# A minibinder interface with PilT

The target is the twitching motility protein PilT from Bacillota, possibly a single domain of it: MIRLVAGDTGEGKTKDLIKMANDAIKTAKGHIVYLDGDSSHIYDLHHNIRYINVSEFPINDYKEFFGFMCGILSEDSDIEQIYVDGILRMVNLPIENSNTKELINKLKTVSDNQKVRFVISVNCDTTGLPVALKEYLVA

The starting design is a minibinder of 89 residues: MELSIVEKLLIKYLSAKNSSKKEKYEYGFVYYVLKRLDFLNLDDSDSESALSGIEEELERLFKKYKNEDAKIFYKFAKRFIKILKKAYR

Predicted complex (target, then binder):
Amino acid sequence: MIRLVAGDTGEGKTKDLIKMANDAIKTAKGHIVYLDGDSSHIYDLHHNIRYINVSEFPINDYKEFFGFMCGILSEDSDIEQIYVDGILRMVNLPIENSNTKELINKLKTVSDNQKVRFVISVNCDTTGLPVALKEYLVA
Amino acid sequence: MELSIVEKLLIKYLSAKNSSKKEKYEYGFVYYVLKRLDFLNLDDSDSESALSGIEEELERLFKKYKNEDAKIFYKFAKRFIKILKKAYR
């Protein structure tokens, strides 16, 4: 399953993701990973959640980011949920780009194959979200 | 003969003093694979050939290095390639 959390900067997406991850770890049977673009939120998360600062890795495009996600899953087969805070900044793509759709579709394939839930925030108001991606919105 | 990049990474992994350092060399393997593939077009012949070459090298290394840590590295590397291939079916 993939869930998108959409909204403009300052609409509380990061706080929502942190709350969702902290709530999920209370009942999780597997591991939870939280990907962030910096280290500013590491102390807001439960200590059992694995925090990864993506900027520490030389990831330059969406294909490398996808491979990085596969690497994370290869290291720990017990991961059940991955939270991604600000995917568009990590891959330097606008929401309407066809490569953004390709990335989300590939992550959906991985989610289904590996039985991993993705919760992904995008810096985009709801009117700007492509129709193909609206099925993943948190209602 | 010169050691392959994969064997150099494995040797560094085996020599690492702690789990944090071992993890860095696992990510080194991930980056090596990503750089060779230029990535996500696994149905072209160059990408398929590169993956097959990496898989053959892993099989050779699994026969050469028998210790527990080498087995852990091998399992990680095989799982990574499997996850990649499955994503493109």
């Amino acid at each position: 399953m993939i869930r998108l959390v959409a909204g403009d900067t300052g609409e509380g997406k990061t706080k929502d993701l942190i709350k969702m991850a902290n709530d999920a770890i209370k009942t999780a049977k597997g591991h939870i990973v939280y990907l962030d673009g910096d280290s500013s939120h590491i102390y807001d998360l439960h200590h059992n959640i694995r925090y990864i600062n993506v900027s520490e890795f030389p990831i330059n495009d969406y294909k490398e980011f996808f491979g990085f996600m596969c690497g994370i899953l290869s290291e720990d087969s017990d991961i059940e949920q991955i939270y991604v805070d600000g995917i568009l900044r990590m891959v330097n793509l606008p929401i309407e780009n066809s490569n953004t759709k390709e990335l989300i579709n590939k992550l959906k394939t991985v989610s289904d194959n590996q039985k991993v839930r993705f919760v992904i925030s995008v810096n985009c108001d709801t009117t700007g979200l492509p129709v193909a991606l609206k099925e993943y919105l948190v209602a | 003969m010169e050691l392959s990049i994969v064997e150099k990474l494995l040797i560094k992994y085996l020599s690492a003093k702690n789990s944090s350092k071992k993890e860095k060399y696992e990510y080194g393997f991930v980056y090596y694979v990503l750089k060779r593939l230029d990535f996500l077009n696994l149905d072209d012949s160059d990408s398929e050939s590169a993956l097959s070459g990496i898989e053959e090298e892993l099989e050779r290394l699994f026969k050469k290095y028998k210790n527990e840590d080498a087995k852990i590295f091998y399992k990680f590397a095989k799982r990574f390639i499997k996850i990649l291939k499955k994503a493109y079916r």

The site is a largely helical surface. Binder helix 2 lies against target F57, P58, G67, F68 and E75, and the loop after it reaches target K63. Binder helix 4 covers target F66, C70, G71, L73 and S74, extending to target K106, N113 and Q114.

All structures and binding effects described here are computed, not measured. Each trial alters the template, meaning the best design so far, and its substitutions are carried forward only if the design improves.

## Helix 2 and target E75

In trial 1, E23L with E26V is likely to be neutral for binding relative to the template. Both binder glutamates sit near the like charge of target E75, but E23 also forms a salt bridge with target R50. Their replacements make only glancing contact, so relief from repulsion may be offset by the lost bridge. The starting design remains the template.

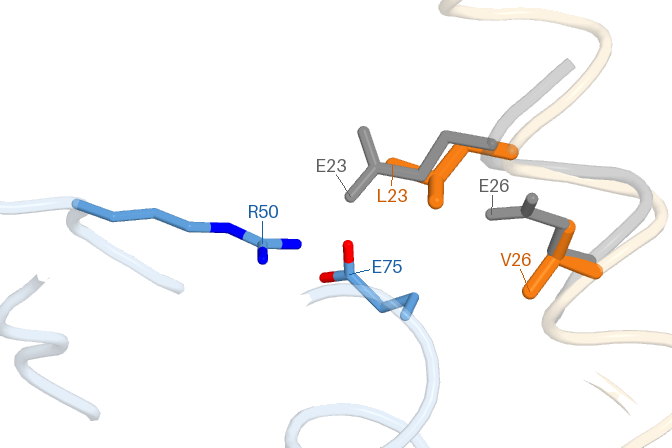
E23L and E26V beside target R50 and E75, with old side chains in gray, new ones in orange and target residues in blue. These views use one predicted model apiece and draw its polar contacts as dashes; only those that persist from model to model count as bonds in the text.

With E23G and R79Y in trial 2, the binder's predicted hold loosens. Glycine gives up the salt bridge to target R50 and offers no stable contact in return. On helix 4, Y79 still meets target S74, but trades arginine's hydrogen bond to that backbone for one to target Q114. Either change could be responsible, and neither is kept.

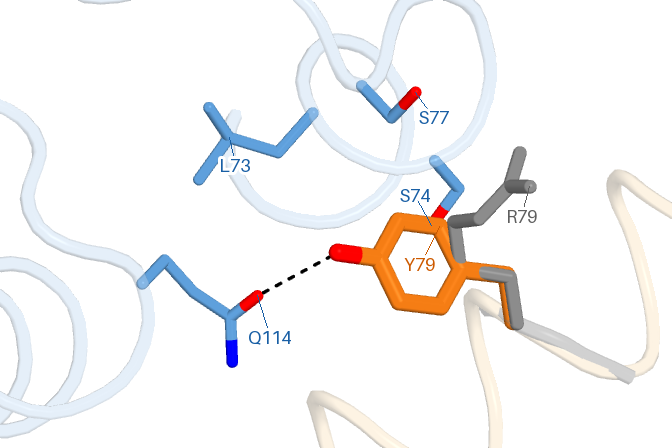
R79Y with target L73, S74, S77 and Q114.

Following E23S and E26F in trial 3, the binder is expected to bind more tightly. S23 hydrogen-bonds to target E75, and F26 rests against target G71 and E75. Glycine leaves room for a ring to approach the helix closely. Removing the acids while adding contacts plausibly outweighs losing the salt bridge and some contact with target S74. This design becomes the template.

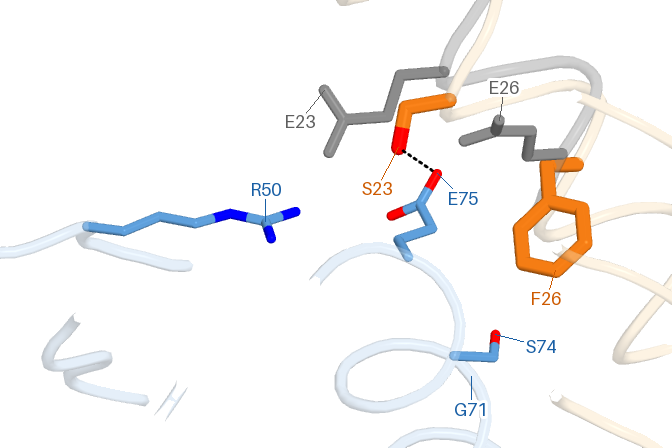
E23S and E26F with target R50, G71, S74 and E75.

Trial 4, S23I with D38E, is likely to benefit binding. I23 replaces the hydrogen bond to target E75 with side-chain packing. In the loop, D38 has no stable partner, whereas the longer E38 approaches target D61 and E64, an unpromising meeting of like charges. The gain may instead reflect I23 or a new contact between binder L84 and target C70. Both substitutions are kept.

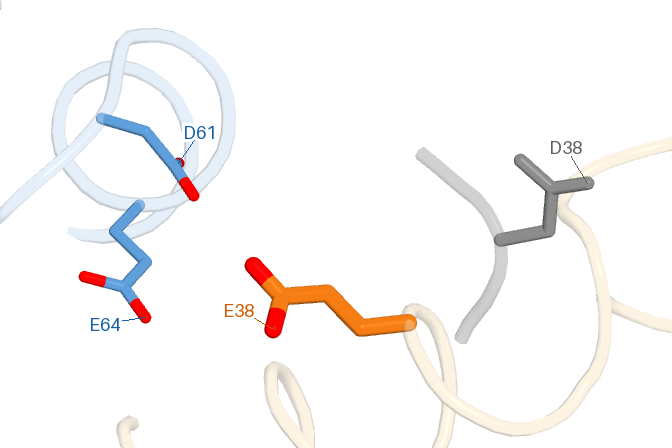
D38E near target D61 and E64, with the old binder superimposed on the new pose.

## The helical faces and the loop

With Y27V and E38H in trial 5, the modelled hold loosens greatly. Y27, on helix 2, spans target F57, F68, G71 and I72 and hydrogen-bonds to target E75. Valine reaches only target F57, while H38 finds no lasting partner. Uncovering this hydrophobic patch is the likelier cause, and the template stands.

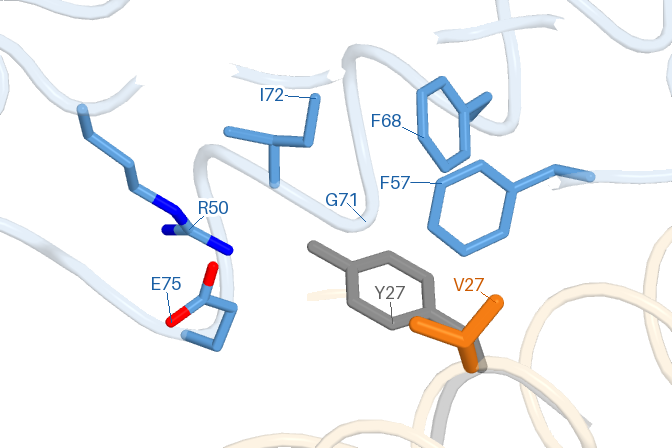
Y27V with target R50, F57, F68, G71, I72 and E75.

Following F76S and K86P in trial 6, the binder is predicted to bind far less tightly. F76 lies against target E75 and K86 against target N113, but their replacements merely graze the surface. Proline also lacks the amide hydrogen used in helical hydrogen bonding and may distort helix 4. Both are discarded.

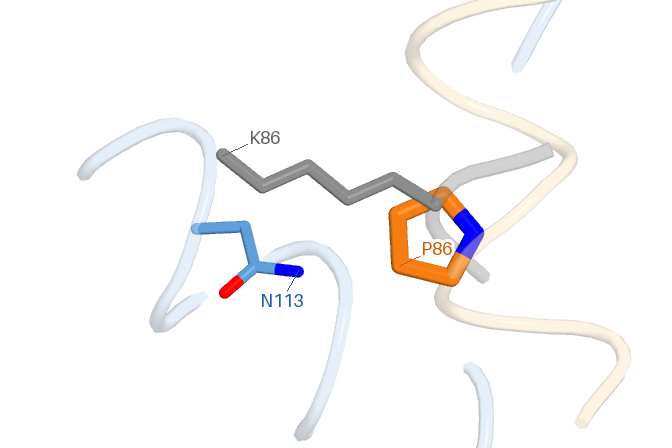
K86P beside target N113.

In trial 7, S20G with L34M is likely to favor binding. Both lie in helix 2, where position 20 has no stable target contact before or after. M34 meets target G67 just as leucine does, but binder F26 gains contact with target G71, V30 with target G67, and Y27 with the backbone of target I72. Flexible methionine may help the helix settle, although its effect is not isolated. The pair enters the template.

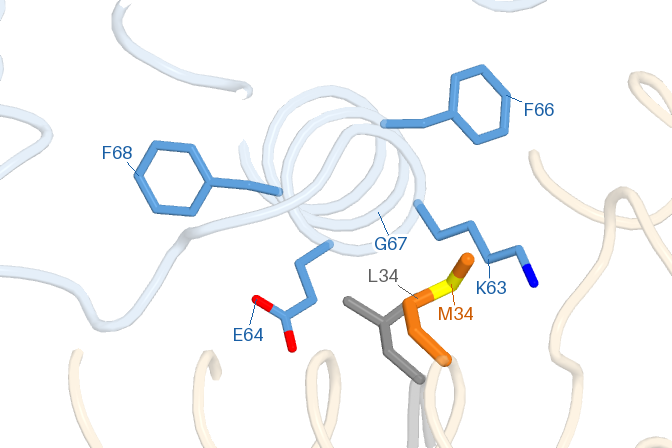
L34M with target K63, E64, F66, G67 and F68.

With E2S and Y27F in trial 8, the computed hold is essentially unchanged. Binder position 2 stays out of the interface. F27 covers the same hydrophobic patch as tyrosine but cannot make its hydrogen bonds to target I72 and E75, suggesting that the ring matters more than the hydroxyl. The template is retained.

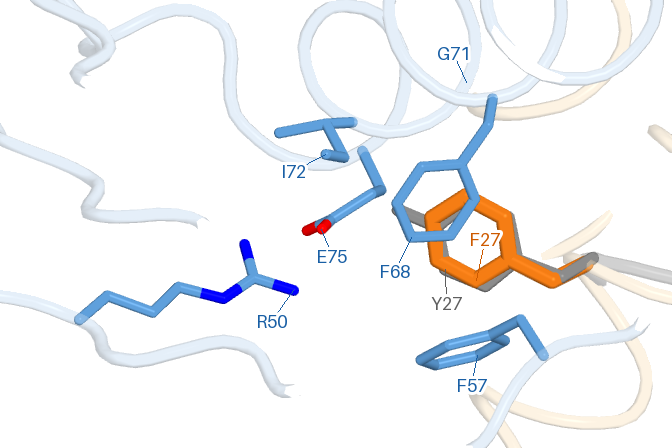
Y27F with target R50, F57, F68, G71, I72 and E75.

Following E38L and K86W in trial 9, weaker binding is expected. E38 only brushes target K63, whereas leucine lies against target D61, K63 and E64. W86 contacts target N113 without the earlier backbone hydrogen bond. Hydrophobic groups may be poor replacements for water around these polar residues, and neither is adopted.

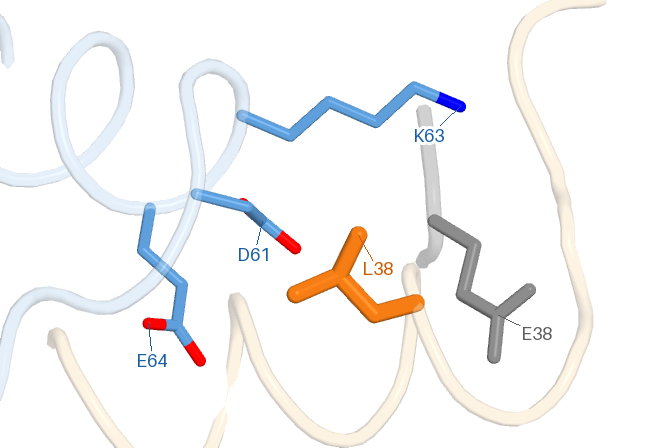
E38L with target D61, K63 and E64.

## The surface around target C70 and G71

Trial 10, F80L with I83S, is likely to be highly detrimental to binding. On helix 4, F80 covers target G67, C70 and G71, while I83 meets target C70, L73, S74 and Q114. Each replacement retains only target C70. The smaller side chains probably leave this surface poorly filled, and the template stands.

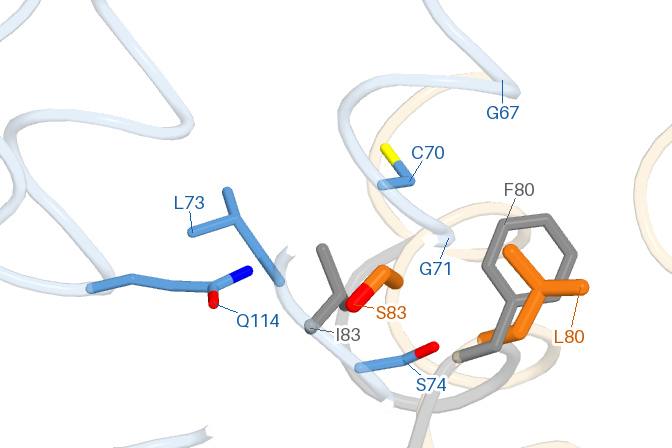
F80L and I83S with target G67, C70, G71, L73, S74 and Q114.

With Y27A and I83L in trial 11, the predicted hold loosens sharply. L83 preserves all of isoleucine's partners, but A27 loses contact with the patch around target F57 and F68. As in trial 5, the missing ring is the more plausible explanation. Neither substitution is kept.

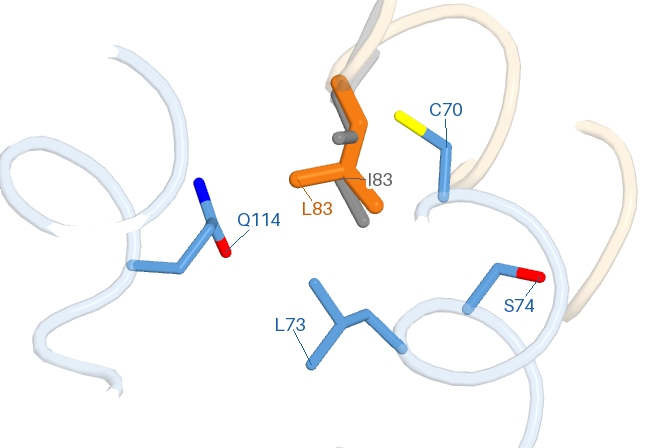
I83L with target C70, L73, S74 and Q114.

Following I23L and E38R in trial 12, the binder is expected to bind about as tightly as the template. Leucine, like isoleucine, rests against target E75. R38 makes a backbone hydrogen bond with target K63, and reversing the charge brings no evident advantage in this pairing. The template does not change.

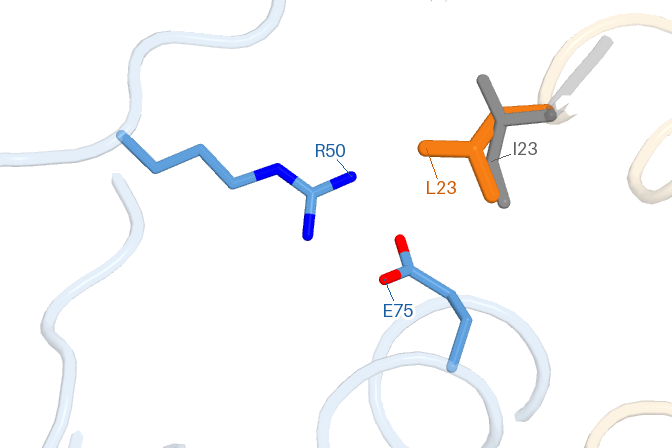
I23L beside target R50 and E75.

In trial 13, Y27F with Y88F is likely to improve binding. F27 keeps the ring contacts without the hydrogen bonds. On helix 4, Y88 scarcely reaches target K106, whereas F88 meets the aromatic target F66. Binder L37 and E38 also gain backbone hydrogen bonds to target K63. The neutral result of trial 8 points toward Y88F as the source of the gain, though Y27F is paired there with E2S. Both phenylalanines join the template.

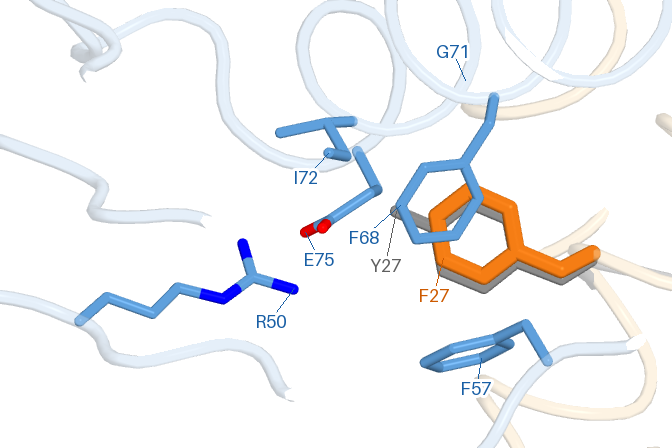
Y27F among target R50, F57, F68, G71, I72 and E75.

With Y31F and F76M in trial 14, the modelled hold stays about the same. On helix 2, F31 keeps tyrosine's contacts with target P58 and E64 and adds target F57, I59 and F68. M76 takes over the contact with target E75. The contacts do not explain why broader coverage brings no gain, and the template is retained.

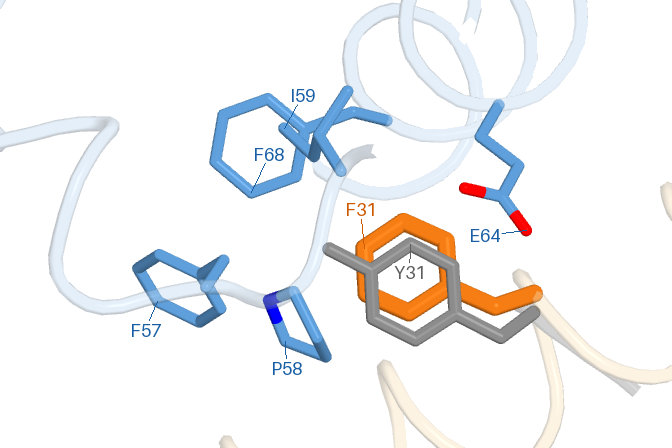
Y31F with target F57, P58, I59, E64 and F68.

## Target K63, F66 and their surroundings

Following E38Y and A87Y in trial 15, the binder is predicted to bind less tightly. Where A87 makes only light contact, tyrosine meets target F66, K106 and T109, hydrogen-bonding to the lysine. Y38 lies against target K63, but the loop loses its backbone hydrogen bonds to that residue, and binder L40 leaves target Y62. The added bulk may displace the loop. Both substitutions are dropped.

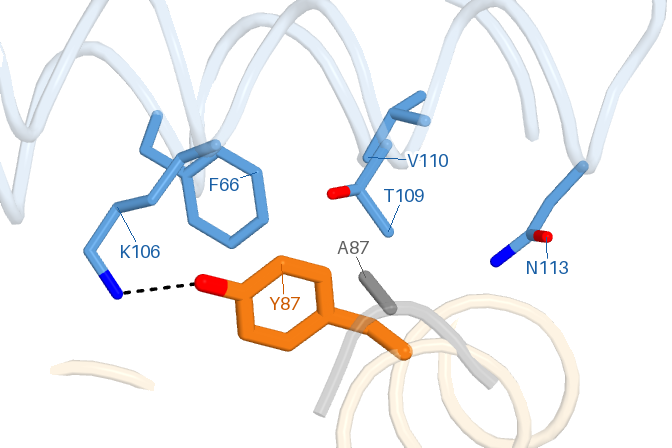
A87Y with target F66, K106, T109, V110 and N113.

Trial 16, L40K with F80A, is likely to harm binding severely. The loop residue L40 nestles among target Y62, K63, F66, E102 and K106, whereas lysine makes no stable contact, perhaps repelled by the target's own lysines. A80 gains a backbone hydrogen bond with target S74 but uncovers target G67, C70 and G71. Either loss could be costly, and the template stands.

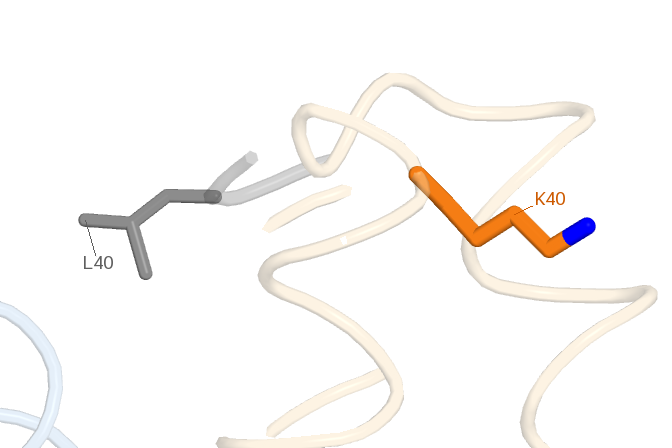
L40K with the old binder superimposed on the new pose and no target residue near enough to draw.

With M34L and F88L in trial 17, the computed hold loosens. L34 still meets target G67, and L88 touches target K106 as well as F66, so the contacts alone do not explain the decline. It is consistent with trials 7 and 13, however, and M34 and F88 remain in the template.

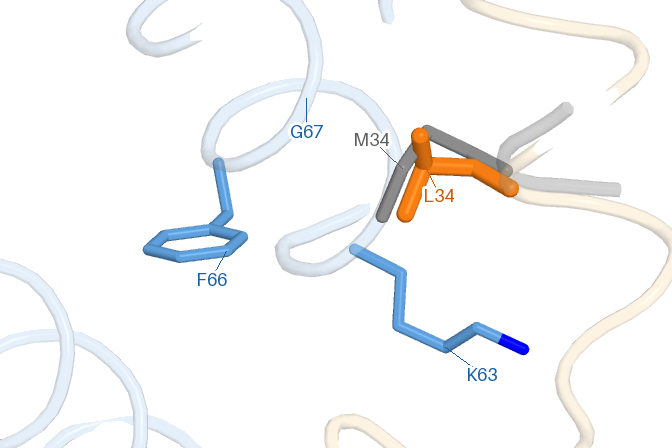
M34L with target K63, F66 and G67.

Following F27V and A87K in trial 18, far weaker binding is expected. The binder cannot be placed reliably, so its new contacts are unknown. Valine removes the ring that covers target F57 and F68, while lysine would bring bulk and positive charge near target K106. Both may contribute, and neither is kept.

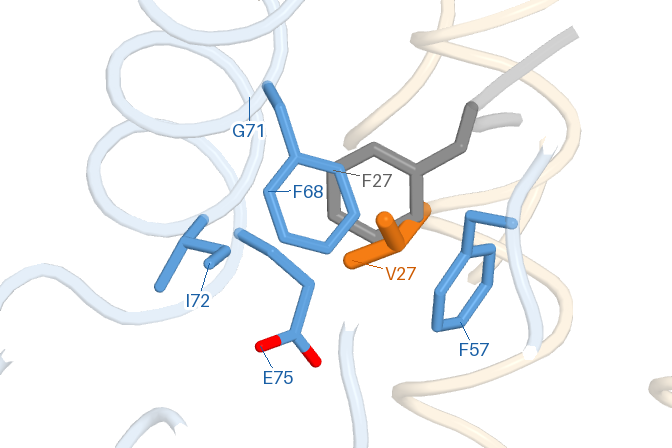
F27V with target F57, F68, G71, I72 and E75.

In trial 19, I23T with L37Q is likely to be strongly detrimental to binding. T23 only skims target R50 and E75, giving up isoleucine's packing against the glutamate. Q37 loses the backbone hydrogen bond to target K63, and binder L40 withdraws from target Y62, K63 and F66. A shifted loop may explain much of the loss, and the template is unchanged.

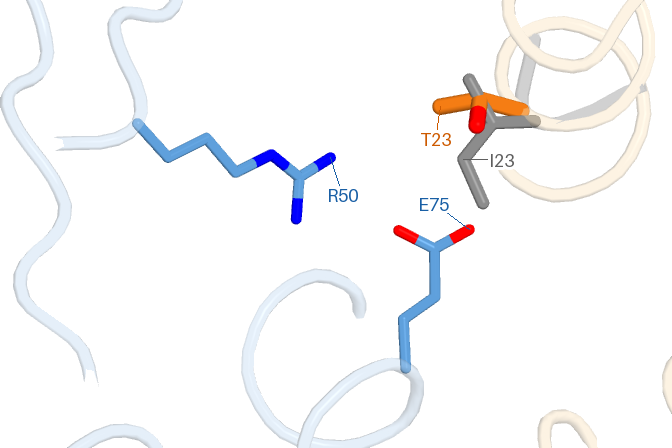
I23T beside target R50 and E75.

## The whole interface

The best design comes from trial 13 and carries S20G, E23I, E26F, Y27F, L34M, D38E and Y88F relative to the start. It is predicted to bind far better than the starting design, and its interface is modelled with confidence.

Its sequence is: MELSIVEKLLIKYLSAKNSGKKIKYFFGFVYYVMKRLEFLNLDDSDSESALSGIEEELERLFKKYKNEDAKIFYKFAKRFIKILKKAFR

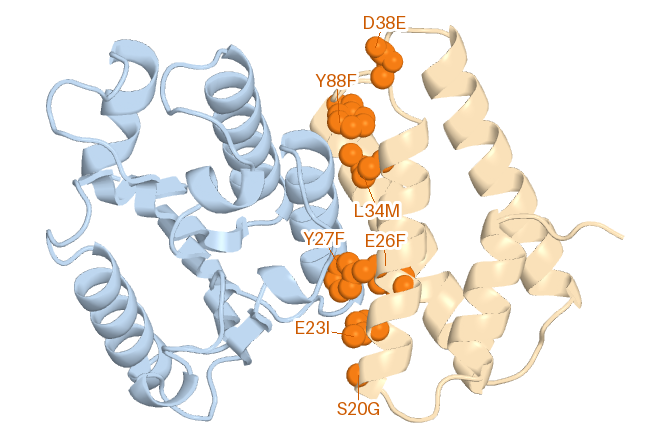
The final complex, with the target in pale blue, the binder in pale orange and side chains that differ from the start as orange spheres.

The predictions favor broad hydrophobic coverage of the target helix bearing G67, C70 and G71, although paired substitutions make each positional preference an inference. The clearest preference is for an aromatic ring, phenylalanine or tyrosine, at binder position 27 against target F57, F68 and I72. Binder F26, M34, F80 and I83 extend this coverage, while L40 and F88 engage the region around target F66. Near target E75, the favored designs have no acid at binder position 23 or 26, and isoleucine or leucine suits position 23.

The predictions argue against shrinking binder positions 27, 80 and 83, placing proline in helix 4, or disturbing the loop leucines L37 and L40. They also favor keeping binder position 87 small and position 38 charged, since bulky uncharged replacements there add contacts yet appear only in designs predicted to bind less tightly.